# Side-chain replacements in a nanobody directed at the FliG C-terminal domain

A helical surface that mixes hydrocarbon with charged groups poses a chemical problem: a binder must cover the nonpolar side chains without leaving buried charges unpaired. The site studied here was such a surface, on the flagellar motor switch protein FliG C-terminal domain-containing protein from a Clostridiales bacterium.

Target sequence: MQLDNDTLRKLLELDDESFRSIIRKISIAAGADQAKTEAFASDVSGIKRSLSKMTPAQAEKILNTAGKEKSDEILRIIKGGR

Starting nanobody sequence: EVQLVESGGGLVQAGGSLRLSCAASGRTDSISSMGWFRQAPGKERTFVARIRLSEPSTYYADSVKGRFTISRDNAKNTVYLQMNSLKPEDTAIYYCAAMKRTEFLYLDIYWGQGTQVTVSS

In silico complex, binder last:
């Protein structure tokens, strides 16, 4: 399962609350506790800005540092939980 | 290493105001945001407010919007939480947090020791 430009574009086009919900799910999947998850989710515009400067390959490289199982789960969340 | 020192907590009657301060020292050059969390007895630590240090942007928990204001003194690496119209449910230990985002998926948090806020009815 891979990220592509269409997936990243759709993610970046979400309204802030939809994006924040996905960020919470990603944070939980990455193993963060609730305080860390809310800290992470508090800065949607900062996360969107960082992500908009990346190619899909760059974003995947960062995901893969979490290991295969976590990166696969995060990719499923990004693609709509399927 | 980052050190955070909170001050300004205390006892106040409902409807009153308090202003919390948090001074950051140490290796602060990589801190992207600072904020406040709070923890009531027997509860988990919950988010209150955040301010971004480079492009000022604030975000508040719904329970404090319109009553609390987070602000920053750019010259002193100090953030403030102005708490107005305080309610008994605001009673908690308030923790300053400094947040460093190393990648878009990774966040380090540094915590202060906390300051007690007690709101009596």
């Amino acid at each position: 399962m891979q990220l592509d430009n269409d997936t990243l574009r759709k993610l970046l086009e979400l309204d802030d609350e939809s994006f924040r919900s996905i960020i919470r799910k990603i944070s939980i999947a990455a193993g963060a506790d609730q305080a860390k998850t809310e800290a992470f989710a508090s800065d949607v515009s900062g996360i969107k800005r960082s992500l908009s400067k990346m190619t899909p390959a760059q974003a995947e490289k960062i995901l893969n540092t979490a290991g295969k199982e976590k990166s696969d789960e995060i990719l499923r969340i990004i693609k709509g939980g399927r | 290493e980052v050190q955070l020192v909170e001050s300004g907590g205390g006892l106040v009657q409902a409807g009153g105001s308090l202003r919390l301060s948090c001074a950051a020292s140490g290796r602060t050059d990589s801190i992207s945001s600072m904020g406040w969390f709070r923890q009531a007895p027997g509860k988990e630590r919950t988010f209150v407010a955040r301010i971004r240090l480079s492009e000022p942007s604030t975000y508040y928990a719904d329970s404090v919007k319109g009553r609390f204001t987070i602000s920053r003194d750019n010259a002193k690496n100090t953030v403030y939480l102005q708490m107005n119209s305080l309610k008994p449910e605001d009673t908690a230990i308030y923790y300053c947090a400094a947040m460093k985002r190393t990648e878009f998926l990774y966040l380090d948090i540094y915590w202060g020791q906390g300051t007690q806020v007690t709101v009596s009815s």

All structures and binding effects were computed rather than measured, and may be mistaken. Numbering is sequential along each chain, not by an antibody scheme. Each variant was made from the parent, the best design up to that point. Residues belong to the binder unless assigned to the target.

## 1. R52L and L105W

Together, R52L and L105W were predicted to weaken binding greatly. In the parent, Arg52 in CDR2 formed a salt bridge with target Asp43, and Leu105 in CDR3 lay against target Leu63. The variant could not be placed reliably, so lost charge pairing and added bulk both remained possible causes.

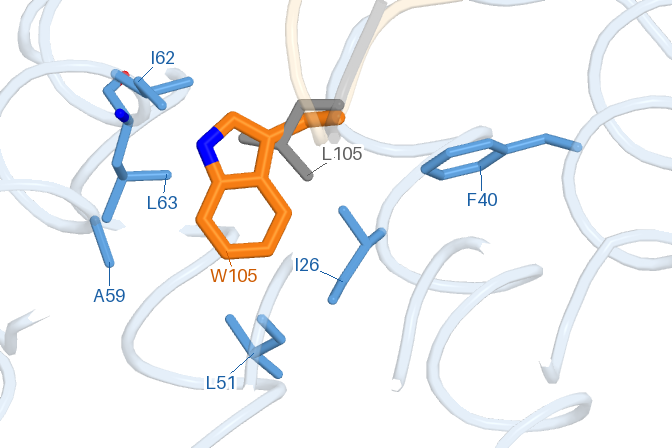
L105W is shown near target Ile26, Ile62 and Leu63, with the old side chain gray, the new one orange and target residues blue. In every panel, a dashed line is a polar contact in that particular model; a bond that most other predictions lack is treated as absent in the text.

## 2. R101L, E103S, Y106D and D108E

Predicted affinity rose with the CDR3 replacements R101L, E103S, Y106D and D108E, and all were carried forward. Position 101 exchanged a salt bridge with target Asp43 for packing against target Phe40, Gly46 and Ile47, a nonpolar patch that plausibly suited leucine. Asp106 paired with target Lys36, replacing tyrosine's hydrogen bonds to target Thr65 and Ala66. Ser103 still touched target Ile62, while position 108 remained unengaged. No single replacement could be credited.

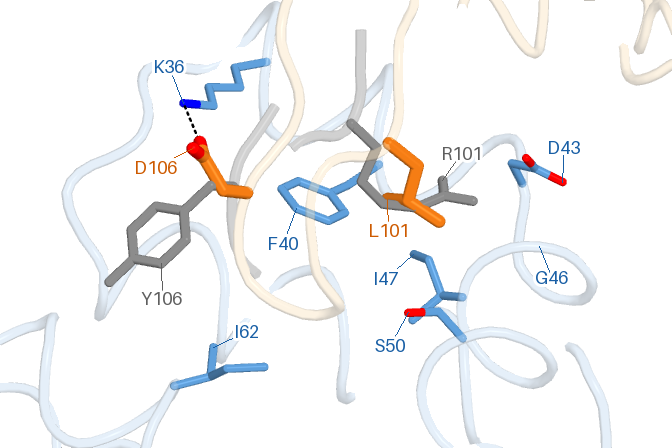
R101L and Y106D are shown with target Lys36, Phe40, Asp43 and Ile47.

## 3. R50Y, F104W, D106R and L107D

The combination R50Y, F104W, D106R and L107D was expected to hurt severely. No dependable complex emerged. In the parent, Phe104 lay among target Leu51, Met54, Ala59 and Ile62, and Leu107 covered target Ala39 and Phe40, an unpromising place for a carboxylate. Arg106 also reversed the charge that had paired with target Lys36.

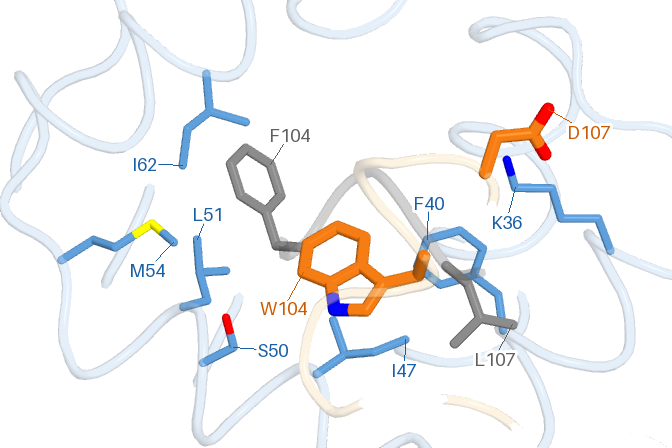
F104W and L107D are overlaid on the parent's pose near target Phe40, Leu51 and Met54.

## 4. S33A and L107A

With S33A and L107A, the modelled interaction became much weaker. Ser33 in CDR1 had only grazed target Asp43, whereas Leu107 had rested on target Ala39 and Phe40. Shortening the leucine seemed the likelier cause, although the variant's binding geometry was uncertain.

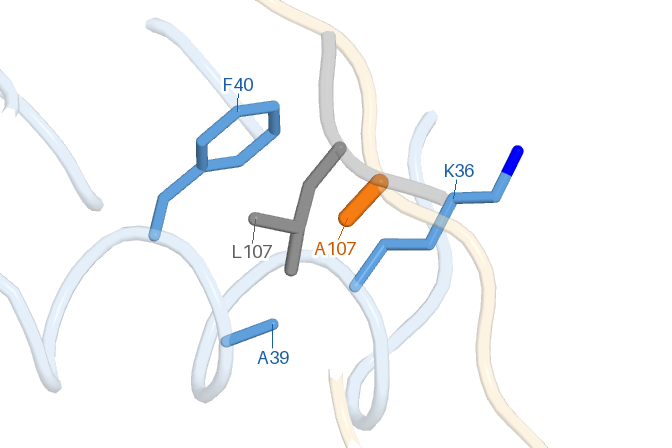
L107A is shown beside target Lys36, Ala39 and Phe40.

## 5. D106Y and E108D

D106Y and E108D, both returns to the starting residues, were predicted to strengthen binding and were kept. Tyr106 gave up the salt bridge to target Lys36 but packed against target Ile62 and Thr65, hydrogen-bonding to the latter. Asp108 had no stable partner, suggesting that the ring's contacts outweighed the ion pair.

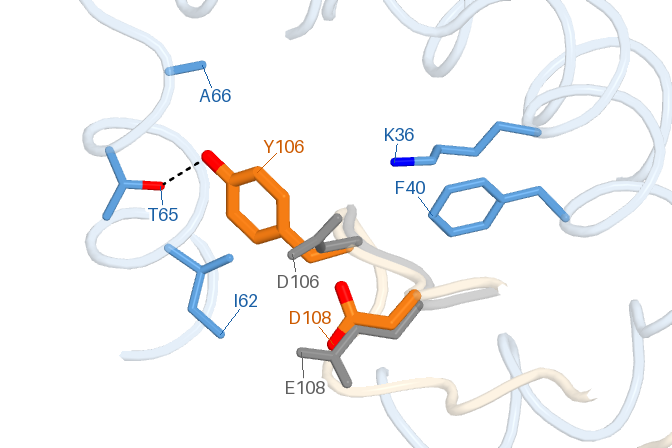
D106Y and E108D are shown with target Lys36, Ile62 and Thr65.

## 6. R50L, Y59Q, L101Y and L105F

Predicted affinity fell sharply after R50L, Y59Q, L101Y and L105F. In CDR2, position 50 lost its salt bridge with target Asp43 and its hydrogen bond to the target Ser42 backbone, while position 59 lost its hydrogen bond to target Arg20. New contacts from Tyr101 to target Asp43 and from Phe105 to target Ile26 apparently did not compensate.

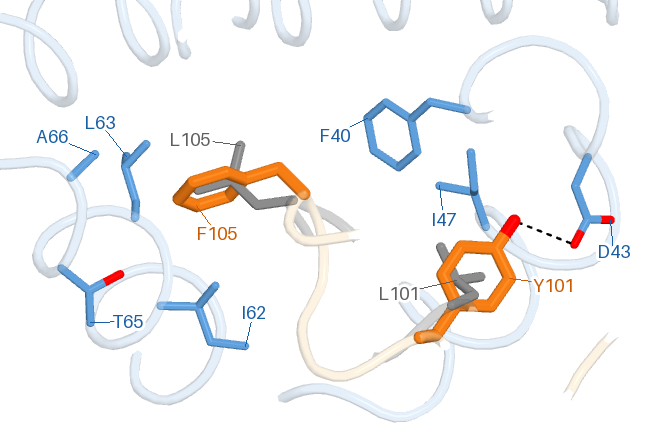
L105F and L101Y are shown with target Phe40, Asp43, Ile62 and Leu63.

## 7. R50H and E55I

The CDR2 replacements R50H and E55I were expected to help, and both entered the parent. His50 preserved the hydrogen bond to the target Ser42 backbone, and Arg52 gained contact with target Gly46. However, salt bridges from position 50 to target Asp43 and from position 55 to target Arg49 disappeared, so the contacts did not readily explain the gain.

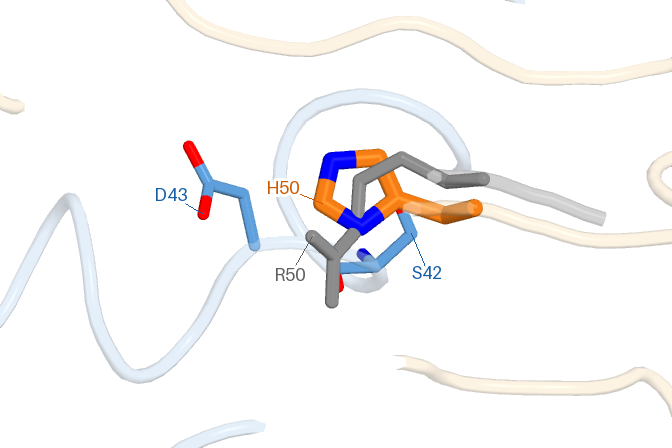
R50H is shown beside target Ser42 and Asp43.

## 8. R52Q, F104Y, L105V and Y106N

Introducing R52Q, F104Y, L105V and Y106N made the modelled interaction far weaker. Gln52 offered target Asp43 a hydrogen bond in place of a salt bridge. Tyr104 retained only target Met54 from the nonpolar cluster, perhaps because its hydroxyl was costly to bury. Val105 no longer reached target Leu63, and Asn106 made no lasting contact.

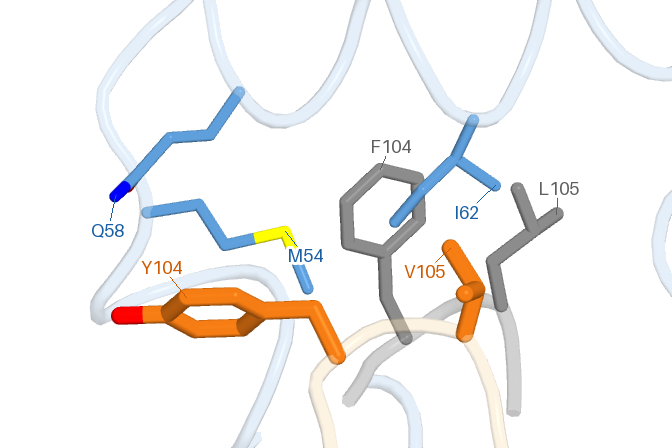
F104Y and L105V are shown near target Met54, Gln58 and Ile62, with the parent overlaid on the variant's pose.

## 9. L107I and I109E

L107I with I109E was predicted to weaken binding substantially. The parent's Leu107 and Ile109 had together covered target Lys36, Ala39 and Phe40. Branching nearer the backbone at 107 or charge at 109 may have disrupted this packing, but no reliable arrangement was obtained.

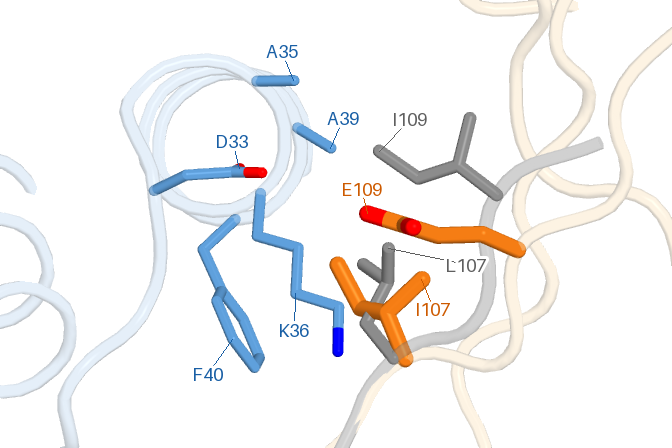
L107I and I109E are shown with target Lys36, Ala39 and Phe40.

## 10. Y59W, S103V, Y106V and I109D

A large fall in predicted affinity followed Y59W, S103V, Y106V and I109D. The variant's placement was unresolved. Valine could not reproduce the hydrogen bond from Tyr106 to target Thr65, and an acid again replaced nonpolar Ile109. Tryptophan may also have fitted poorly where Tyr59 had met target Arg20 and Ser42.

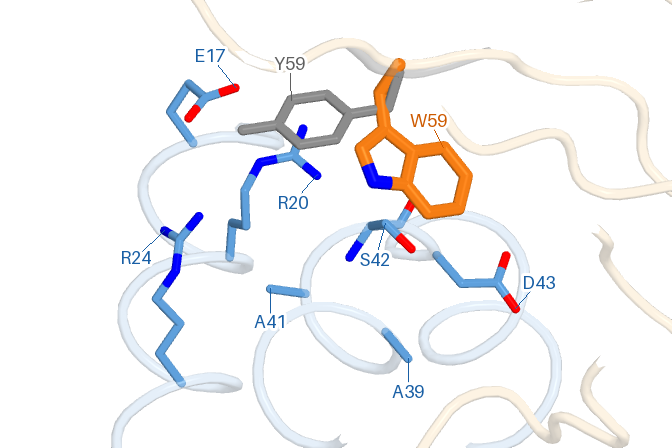
Y59W is overlaid on the parent's pose near target Arg20, Arg24 and Ser42.

## 11. S103N

S103N alone made the modelled interaction stronger and was retained. Both serine and asparagine touched target Ile62 from this CDR3 position. The larger amide may have fitted the surface better, but no new contact accounted for the improvement.

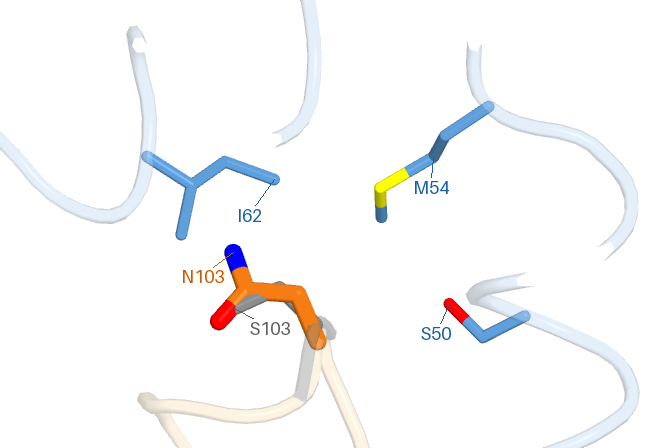
S103N is shown with target Ser50, Met54 and Ile62.

## 12. R52K, L105I, Y106K and L107Y

R52K, L105I, Y106K and L107Y were jointly expected to hurt considerably. Lys52 maintained the salt bridge with target Asp43, and Ile105 additionally reached target Ile26 and Ile74. However, Lys106 lost the hydrogen bond to target Thr65, and Tyr107 left target Ala39. These losses may have outweighed the wider packing.

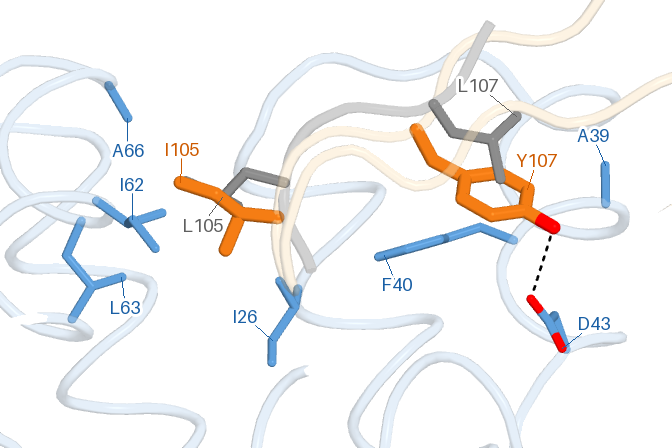
L105I and L107Y are shown with target Ile26, Ala39, Phe40 and Leu63.

## 13. N103Q and Y106H

Predicted affinity dropped steeply with N103Q and Y106H. Gln103 stayed against target Ile62, but His106 lost the hydrogen bond to target Thr65 and merely brushed target Phe40. Leu101 also lost contact with target Phe40, suggesting a wider shift in CDR3.

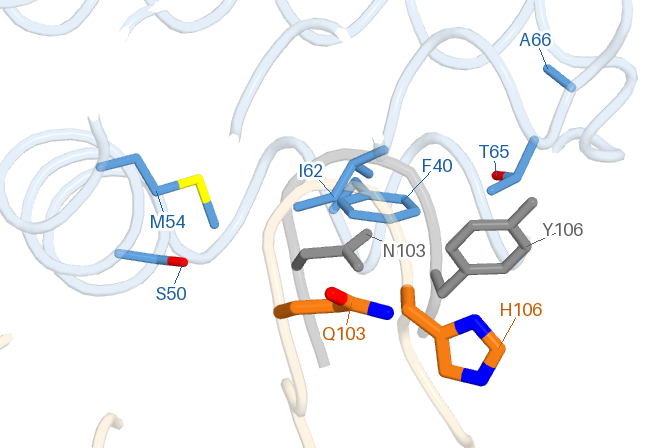
N103Q and Y106H are shown with target Phe40, Ile62 and Thr65.

## 14. H50I, R52K, I55V and L101I

The set H50I, R52K, I55V and L101I was predicted to weaken binding markedly. Ile50 could not hydrogen-bond to target Ser42. Lys52 still paired with target Asp43 but lay near the like charge of target Arg49. Ile101 met target Asp43 instead of the nonpolar patch, suggesting that shape mattered there as well as hydrophobicity.

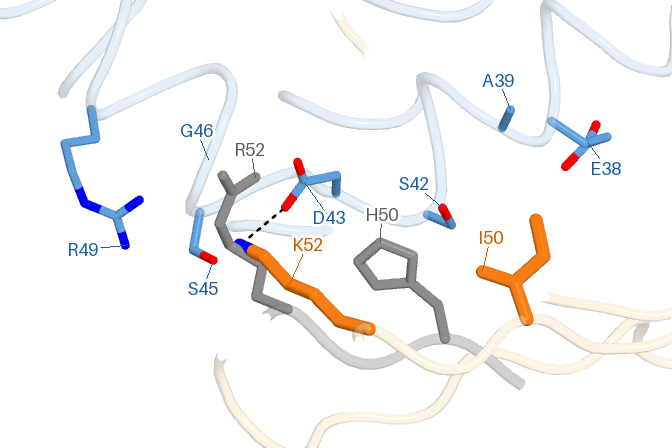
R52K and H50I are shown with target Ser42, Asp43 and Arg49.

## 15. H50K and L101M

The modelled interaction was much weaker with H50K and L101M. Lys50 gained a salt bridge with target Asp43 but hydrogen-bonded to the target Ser42 side chain instead of its backbone. Met101 lost target Gly46, and Tyr59 no longer packed against target Arg20 and Ser42. The added ion pair apparently could not offset the altered fit.

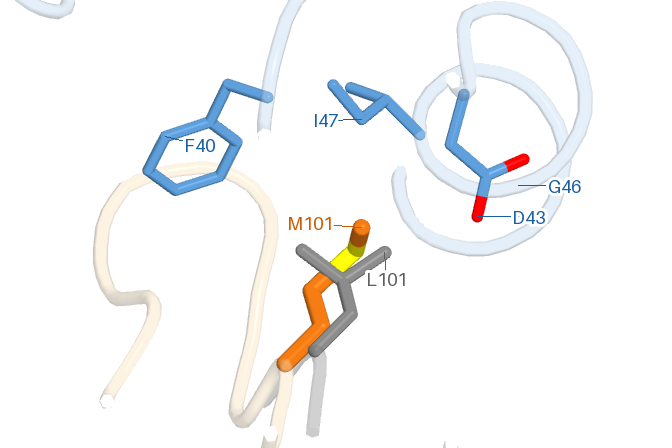
L101M is shown with target Phe40, Asp43, Gly46 and Ile47.

## 16. F104V and L107Y

Pairing F104V with L107Y was expected to hurt greatly. Phe104 had nestled among target Leu51, Ala59, Ile62 and Leu63, whereas valine made only glancing contacts and probably left the space underfilled. Tyr107 again lacked leucine's contact with target Ala39.

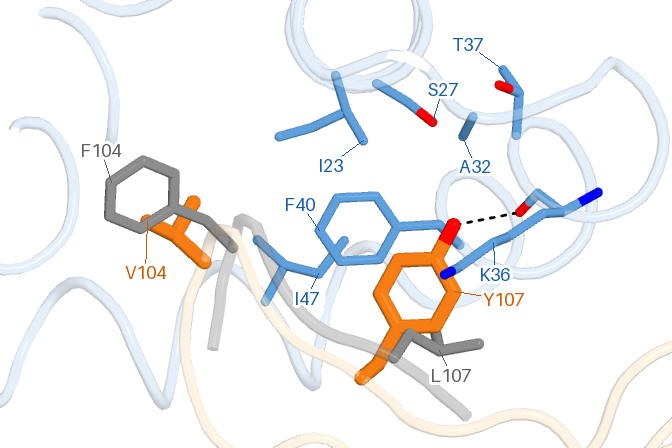
F104V and L107Y are shown with target Lys36, Phe40 and Ile47.

## 17. S33D

S33D by itself lowered predicted affinity sharply. Serine had lightly touched target Asp43, and the replacement brought two carboxylates close together. Repulsion was the likely cause, even though this CDR1 position had contributed little contact.

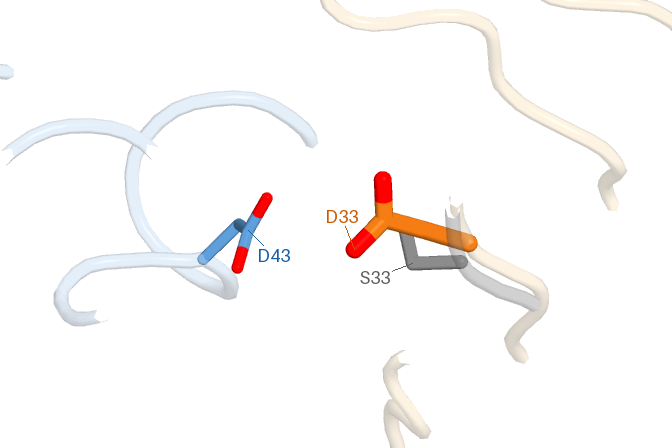
S33D is shown beside target Asp43.

## The final design and the preferences of the site

Variant 11 was the best overall. It carried R50H, E55I, R101L and E103N relative to the starting nanobody, and its predicted binding was far stronger.

Final sequence: EVQLVESGGGLVQAGGSLRLSCAASGRTDSISSMGWFRQAPGKERTFVAHIRLSIPSTYYADSVKGRFTISRDNAKNTVYLQMNSLKPEDTAIYYCAAMKLTNFLYLDIYWGQGTQVTVSS

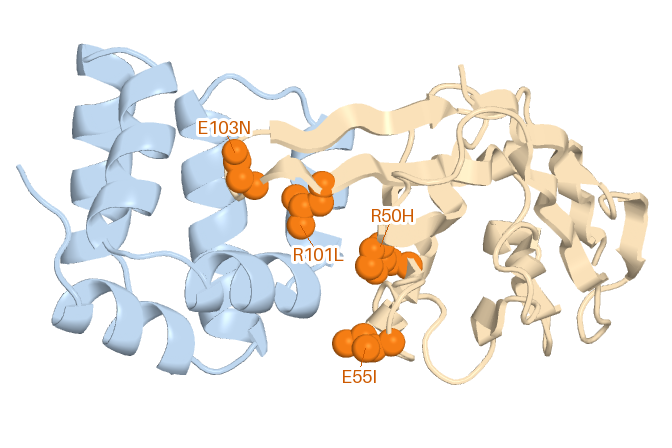
The final complex is shown with the target pale blue, the binder pale orange and side chains that differ from the start as orange spheres.

The predictions favored a largely nonpolar CDR3 surface: Leu101 against target Phe40, Gly46 and Ile47, Phe104 and Leu105 around target Ile62 and Leu63, and Leu107 and Ile109 around target Ala39. They also favored asparagine at 103 and a tyrosine at 106 hydrogen-bonded to target Thr65. In CDR2, the preferred partners were polar: His50 for the target Ser42 backbone, Arg52 for target Asp43 and Tyr59 for target Arg20. Framework Phe37, Phe47 and Trp111 added packing but were never varied.

The clearest feature to avoid was an acid at position 33. Variants with acids at 107 or 109, or with reshaped side chains at 104, 105 or 107, were also disfavored, although those replacements were only tested in combination.